Side-chain edits in a nanobody designed against an archaeal sliding clamp

The starting design is a nanobody modelled against the DNA polymerase sliding clamp of Candidatus Altarchaeales, which it meets mainly through its CDR2 and CDR3 loops. All structures and changes in binding described here are computed, not measured.

Target sequence: MFKMFNAKASKVKDLKRAIESISVLVDEGTLNISSNGIDVKVIDPSQIAMGILNIPKSMFEEYTVEGEKDLVAGMNFLELSKLMKRARSDDTIELKIDNKIWIKFKGKTTRTYELGILETSTPSREPKIETVDEIKIAGNLFTDHVKDIEMVSSKIAIEINDKGVLLSGEGDVSDVKIEISDENLIEKNIKEDAKATFSIEYLKNLITAADADTIISLKLKTNSPMVIEYSIGTGGIKYYLAPRIEGV

Starting nanobody: EVQLVESGGGLVKPGGSLRLSCAASGFTFSNYNMAWFRQAPGKEREFVSAILTNGITHYARSVKGRFTISRDNAKNSLYLQMNSLRAEDTAVYYCAATDGSMFAILVNEIDYWGQGTLVTVSS

The two are predicted to dock like this:
């Protein structure tokens, strides 16, 4: 016996960002739907990055979950992401889950799509990661500099210290070094210097859902997973990104 | 009860090869990510290689191209083929397993450890 879920939202951009924030990591995942909102926790197939998405009920004009227990539904995020590209900024999006997943875009025309509910699996537990530094930076600034490093290298070294943030990459032909001083950070809270190196491909994917108005939180400890966090509407996404495994 | 029992360690000359094995029991082997870690005297335990439940493998840069991890789910066994061994590969090698961790490559996320097998590379 399956439960019913119905939700209606007009904030198309924020829902697109939320779905994209997960679909960059996995093709499939599990929705945990409670009276407070939708939660998604996924790990990419290589287990280098984990994403934890929260879409609170406040992102919806209508939000109804039947019964006392959470609804757990397997979702094809690859297909959902493709469908969300068909949503227009002036559409209303309706999401219904019963024995299937129904997605309706209501605007000048009404378009209704159907997805099957997938089998669910036991979700991975959230890692207990210790970090020592936190910075907050404008999303457009950080994204632009990730692109600058990408031009040169497949890896990005990130260092946080008393002077600010140092981004660097080493390439076959050239090296790049980007110094971001404290006055260009929204926040910095540092306990000790920290440095780690990450895949640019992974990092670029994790910031794809950040727009120009987004404030990105980065938390770091030397040669440890980085915690990346930013808002999506009234909700948000948190990522854990493993550093390059260079062995000590 | 869970047990991971390593074997195959020993003394080998530089450039030589060894094959480590880990026999697992007490859990559903195919549901676990498996890994090898190593610890040299006076140093912290470090990641060597992992093989996930879906067959994807990871290697520390220092061993990539020289070591090959594999698993046999029918035999509940994990293997590490170590070729072109160097003095810096000398360490106690540990079999490791986790089903609840996103990062089989992190020491703190490992659920079960073996007792270790010593590999000594010396001329």
């Amino acid at each position: 016996m399956f439960k019913m879920f119905n939700a209606k939202a007009s904030k198309v951009k924020d829902l697109k960002r939320a779905i994209e924030s997960i679909s960059v990591l996995v093709d499939e995942g599990t929705l945990n739907i409670s009276s407070n909102g939708i939660d998604v926790k996924v790990i990419d197939p290589s287990q280098i990055a984990m994403g934890i998405l929260n879409i609170p009920k406040s992102m919806f004009e209508e939000y109804t979950v039947e019964g006392e227990k959470d609804l757990v539904a397997g979702m094809n995020f690859l297909e959902l992401s493709k469908l969300m590209k068909r949503a227009r900024s002036d559409d209303t999006i309706e999401l219904k889950i019963d024995n299937k997943i129904w997605i309706k875009f209501k605007g000048k025309t009404t378009r209704t799509y159907e997805l099957g509910i997938l089998e669910t699996s036991t979700p991975s537990r959230e890692p207990k990661i210790e970090t020592v530094d936190e910075i907050k930076i404008a999303g457009n600034l950080f994204t632009d500099h990730v692109k600058d490093i990408e031009m040169v290298s497949s890896k990005i070294a990130i260092e946080i210290n008393d002077k600010g943030v140092l981004l660097s990459g080493e390439g076959d032909v050239s090296d790049v070094k980007i110094e971001i001083s404290d006055e260009n950070l929204i926040e910095k809270n540092i306990k000790e210097d920290a440095k780690a190196t990450f895949s640019i491909e992974y990092l670029k994917n994790l910031i794809t859902a950040a727009d120009a108005d987004t404030i990105i939180s980065l938390k770091l400890k030397t040669n440890s997973p980085m915690v990346i966090e930013y808002s999506i509407g009234t909700g948000g996404i948190k990522y854990y990104l493993a550093p390059r495994i260079e062995g000590v | 009860e869970v047990q991971l029992v390593e074997s195959g360690g020993g003394l080998v000359k530089p450039g030589g090869s060894l094959r480590l094995s880990c026999a697992a029991s007490g859990f559903t082997f195919s549901n676990y990510n498996m890994a090898w870690f190593r610890q040299a005297p006076g140093k912290e335990r470090e990641f060597v290689s992992a093989i996930l439940t879906n067959g994807i493998t990871h290697y520390a840069r220092s061993v990539k191209g020289r070591f090959t991890i594999s698993r046999d789910n029918a035999k509940n066994s994990l293997y590490l083929q170590m070729n072109s061994l160097r003095a810096e590969d000398t360490a106690v090698y540990y079999c490791a397993a986790t089903d609840g961790s996103m990062f089989a490559i992190l020491v703190n996320e490992i659920d079960y450890w073996g007792q270790g097998t010593l590999v000594t590379v010396s001329s």

Residues are numbered sequentially along each chain, not by an antibody scheme. CDR2 lies along the target loop from P45 to I48. In CDR3, M102 and F103 cover a largely hydrophobic patch that includes target I43, P127, P225, Y240 and A242. Binder D111 and R61 form salt bridges with target R125 and E246, respectively.

The first mutant combines N33A in CDR1 with E109N in CDR3. N33 hydrogen-bonds to target Q47, while E109 touches target P127 and bonds to the K128 backbone. Predicted affinity increases, and both edits are kept. Neither new residue holds a steady contact, but the binder M102 backbone gains a hydrogen bond to target Q47, and binder F103 takes over target I43 and A49 from M102. The benefit may come from CDR3 settling differently.

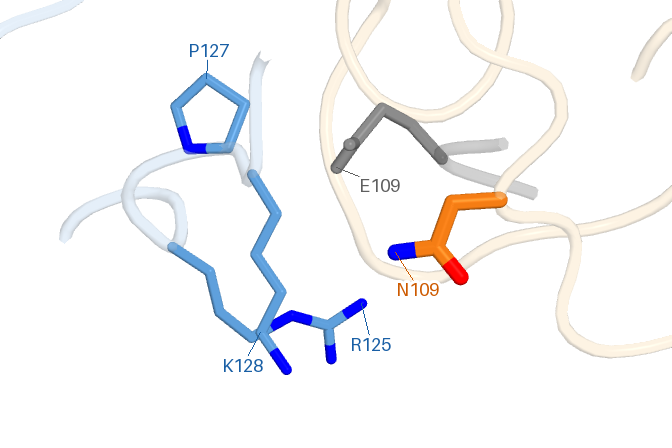
E109N near target R125, P127 and K128, with the old side chain gray, the new one orange and target residues blue. Here and below, any dashes link polar atoms that lie close in one sampled model; the text goes by what most predictions agree on, which may be fewer bonds.

A104D changes a CDR3 alanine that has no lasting contact with the target. The edit is expected to help and is carried forward. The aspartate forms a salt bridge with target R125, so pairing opposite charges probably explains the gain.

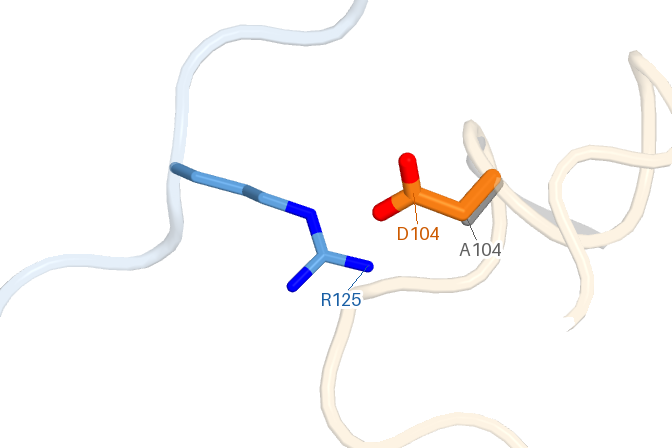
A104D beside target R125.

D99T, M102Y and F103L come together in CDR3. D99 has a salt bridge with target R125, M102 contacts target Q47, and F103 spreads across the hydrophobic patch. Computed binding goes up, making this the best design so far. T99 gives up the salt bridge, Y102 adds target I48 and A242, and the smaller L103 retains target P127, P225, Y240 and A242. Binder D104 also reaches target P127. Tyrosine and leucine may share the surface better, though no edit can be credited alone.

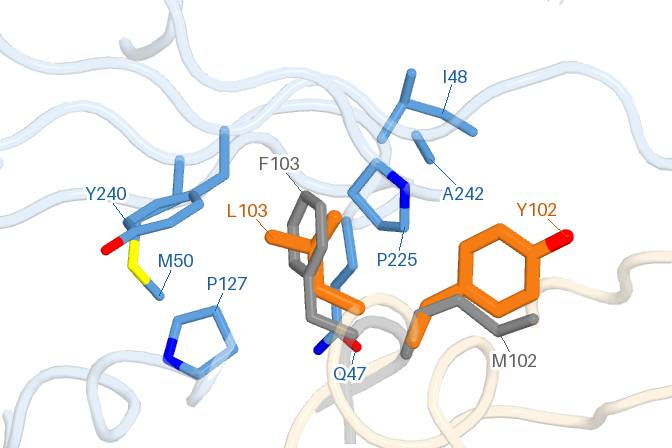
F103L and M102Y among target Q47, I48, P127, P225, Y240 and A242.

Another CDR3 mutant pairs S101N with D104Y. S101 grazes target I43 and Q47, while D104 engages target R125 and P127. The pair is predicted to be very damaging and is dropped. N101 rests against target I43, and Y104 bonds to the backbone of target R125 and E126, but these contacts apparently cannot replace the lost salt bridge.

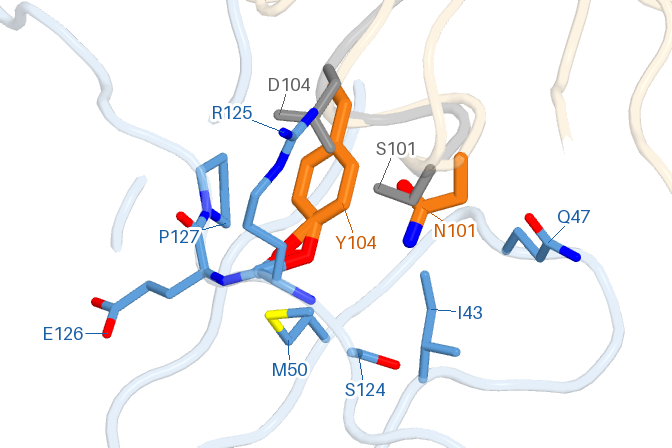
D104Y and S101N with target I43, Q47, R125, E126 and P127.

H58Y in CDR2 is combined with T99Y and Y102T. H58 contacts target S46 and I48, T99 skims target R125, and Y102 lies against target Q47, I48 and A242. Predicted affinity decreases sharply, and none is kept. Y58 preserves a hydrogen bond to the target S46 backbone but leans on target I245, while T102 touches only target Q47. Losing packing around target I48 from both loops is a plausible cause.

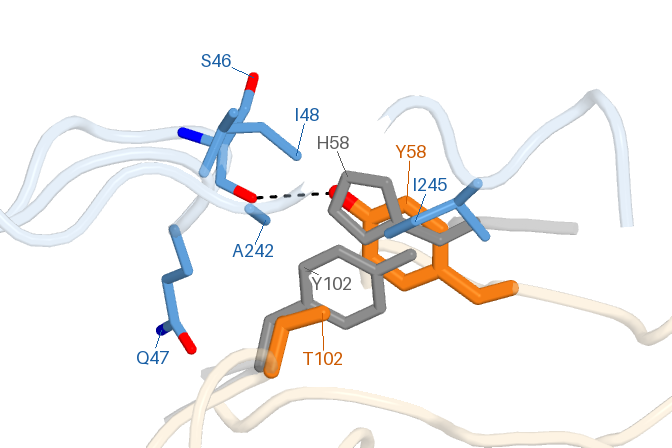
Y102T and H58Y with target S46, Q47, I48, A242 and I245.

V107A shortens a CDR3 side chain that sits against target I129 and P225. It is predicted to be harmless but brings no clear gain, so valine stays. The alanine only brushes those residues, and binder N109 gains a hydrogen bond to the target K128 backbone, which may compensate.

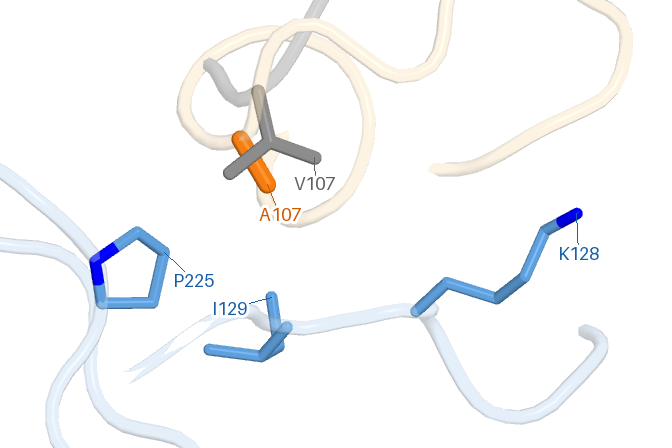
V107A near target K128, I129 and P225.

L103N and N109S replace the leucine on the hydrophobic patch and an asparagine in faint contact with target R125. They are expected to hurt badly and are discarded. The mutant cannot be placed reliably on the clamp, so its contacts are unknown. A polar amide would likely suit the leucine's nonpolar surroundings poorly.

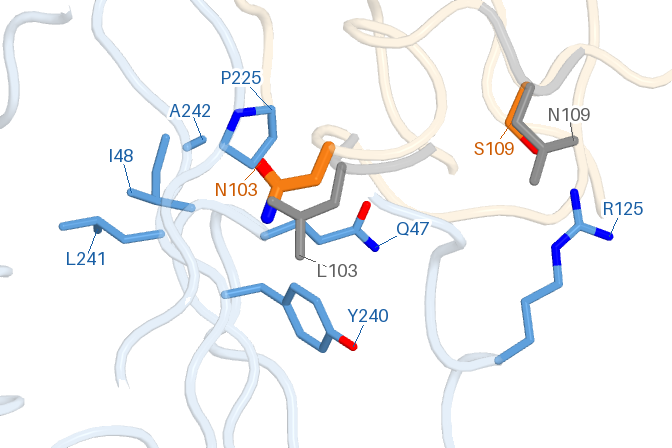
L103N and N109S laid onto the earlier design's pose, near target R125, P225, Y240 and A242.

Y102L, D104N and V107A alter residues that touch, respectively, target Q47, I48 and A242, target R125 and P127, and target I129 and P225. Computed binding goes down, and the best design so far stands. L102 keeps only target Q47, N104 loses the salt bridge, and CDR2 loses some packing. Since V107A alone is neutral, the other two edits are the likelier causes.

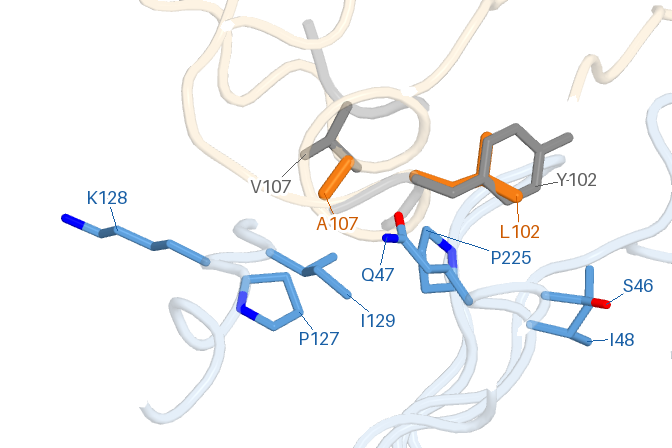
Y102L and V107A with target Q47, I48, I129 and P225.

L103Y changes only the leucine that contacts target P127, P225, Y240 and A242. It is predicted to be very harmful and is not retained. The tyrosine keeps those partners and adds hydrogen bonds to the backbone of target I48, M50 and Y240, so its own contacts do not explain the result. Binder Y102, D104 and V107 each lose packing, suggesting that accommodating the longer, polar-tipped side chain displaces its neighbors.

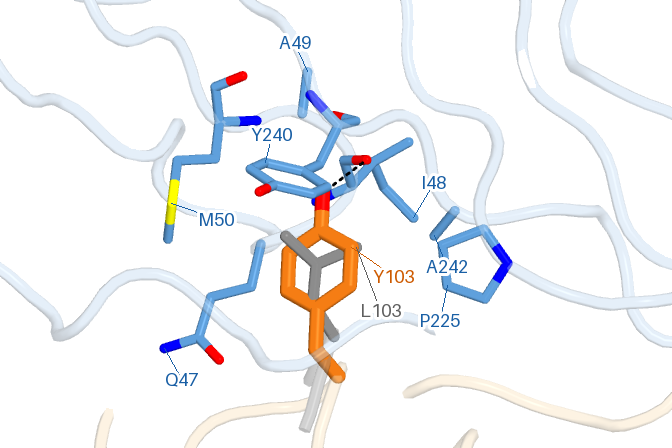
L103Y among target I48, M50, P225, Y240 and A242.

T99A removes a threonine that lightly meets target R125. Predicted affinity is essentially unchanged, and threonine remains. The alanine has no stable target contact, consistent with T99 contributing little.

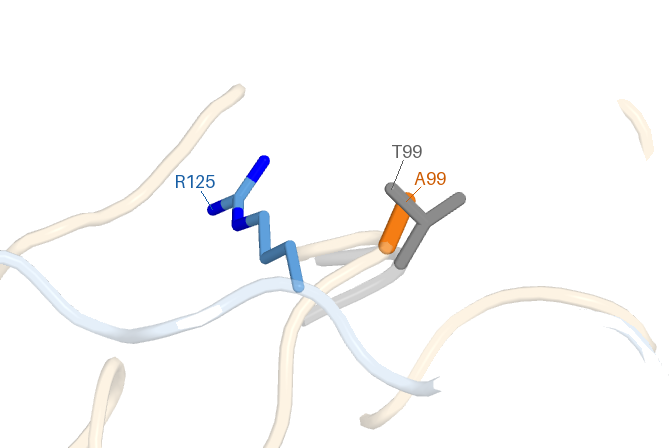
T99A near target R125.

The CDR2 edits L52T and H58R are joined by V107F. L52 touches target Q47, H58 target S46 and I48, and V107 target I129 and P225. Computed binding goes down steeply, and the set is rejected. F107 reaches more of the target, including Y240, but R58 loses the histidine's packing. Binder N54 also loses its hydrogen bond to target P45, and binder R61 its salt bridge. Losses in and around CDR2 may outweigh the added CDR3 contacts.

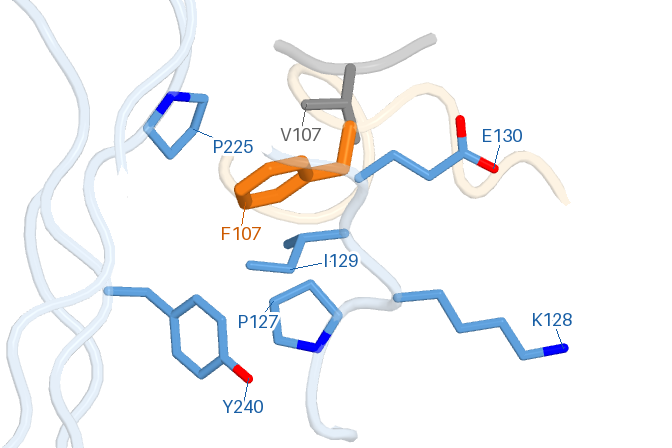
V107F with target P127, K128, I129, P225 and Y240.

H58T, Y102H and L106F change two residues lying against target I48 and a CDR3 leucine touching target P225, A242 and I245. The combination is predicted to be severely damaging and is set aside. No dependable binding arrangement emerges, so contacts cannot show which edit is responsible.

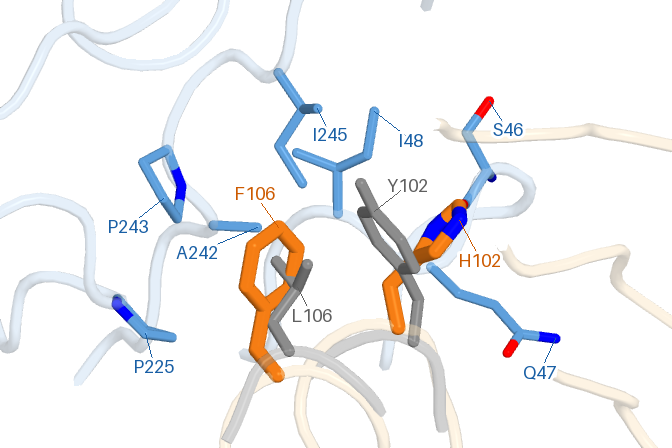
L106F and Y102H near target Q47, I48, P225, A242 and I245.

I56F in CDR2 accompanies L103R and L106V. I56 rests on target P45 and S46, and both leucines meet target P225 and A242. Predicted affinity decreases greatly, and the edits are dropped. The mutant's position on the target is uncertain. Putting arginine's charge on the hydrophobic patch is one likely cost.

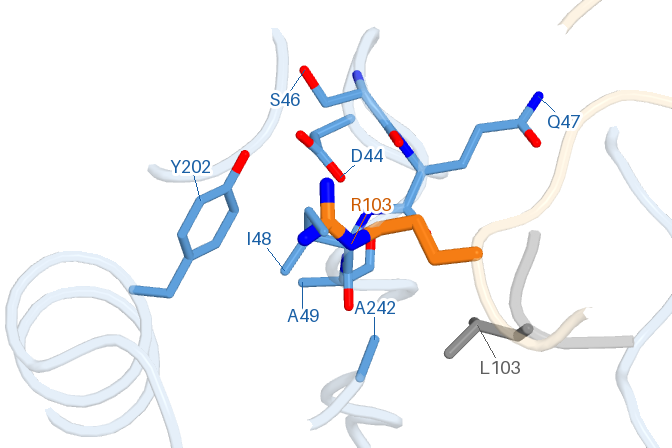
L103R laid onto the earlier design's pose, near target D44, Q47, I48, Y202 and A242.

L52W and N109I replace residues that touch target Q47 and, marginally, target R125. They are expected to hurt substantially and are not adopted. W52 hydrogen-bonds to target Q47 and I109 meets target K128, but binder H58 loses its packing against target S46 and I48. The bulky tryptophan may disturb how CDR2 sits.

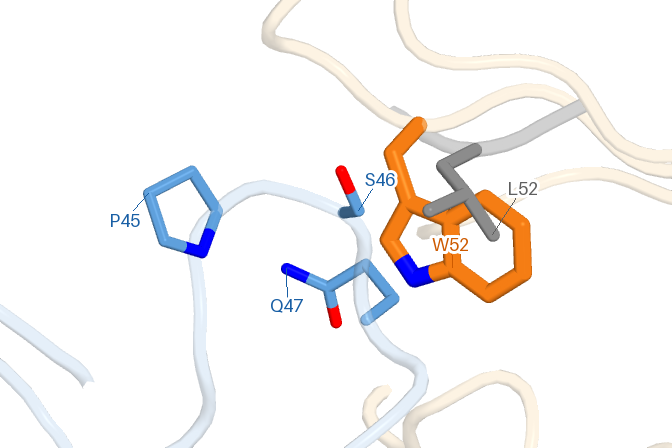
L52W beside target P45, S46 and Q47.

Y102S removes the ring that lies against target Q47, I48 and A242. Computed binding goes down markedly, so tyrosine stays. The serine still hydrogen-bonds with target Q47 but provides none of the packing, which suggests that the ring's surface matters here.

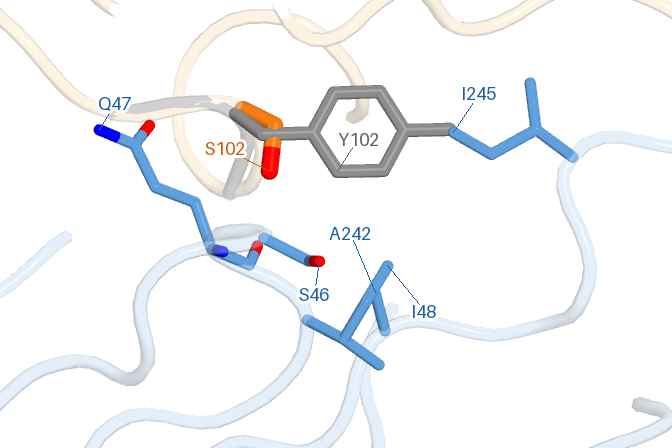
Y102S with target Q47, I48 and A242.

The best design overall is the third mutant, carrying N33A, D99T, M102Y, F103L, A104D and E109N. Its interface is predicted with confidence, and its computed binding is far better than that of the starting design.

Final nanobody: EVQLVESGGGLVKPGGSLRLSCAASGFTFSNYAMAWFRQAPGKEREFVSAILTNGITHYARSVKGRFTISRDNAKNSLYLQMNSLRAEDTAVYYCAATTGSYLDILVNNIDYWGQGTLVTVSS

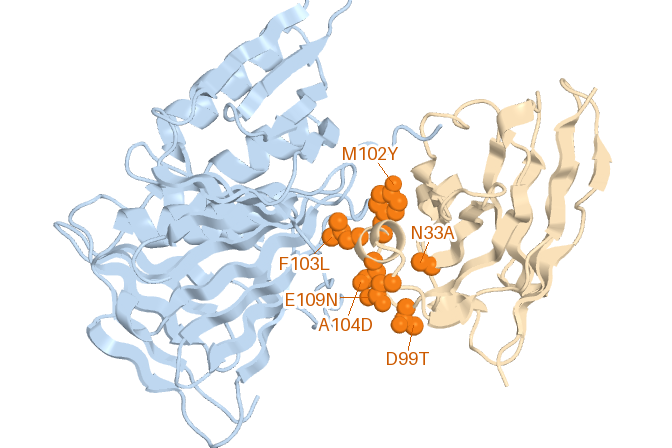
The final complex, with the target pale blue, the binder pale orange and side chains that differ from the start as orange spheres.

Against this clamp, the predictions favor a CDR3 that covers the hydrophobic patch and offers negative charge to target R125. In the binder, this means tyrosine at 102, leucine at 103 and aspartate at 104, supported by L106 and D111. They also favor keeping binder L52, N54, I56 and H58 along the target's P45 to I48 loop, although no CDR2 residue is tested alone. Binder positions 99 and 107 each tolerate alanine. The changes to avoid are a small side chain at 102, tyrosine at 103 and, judging from combined edits, other polar or charged residues at 103, loss of the charge at 104 and extra bulk in CDR2. New hydrogen bonds are not expected to help when they cost the surrounding packing.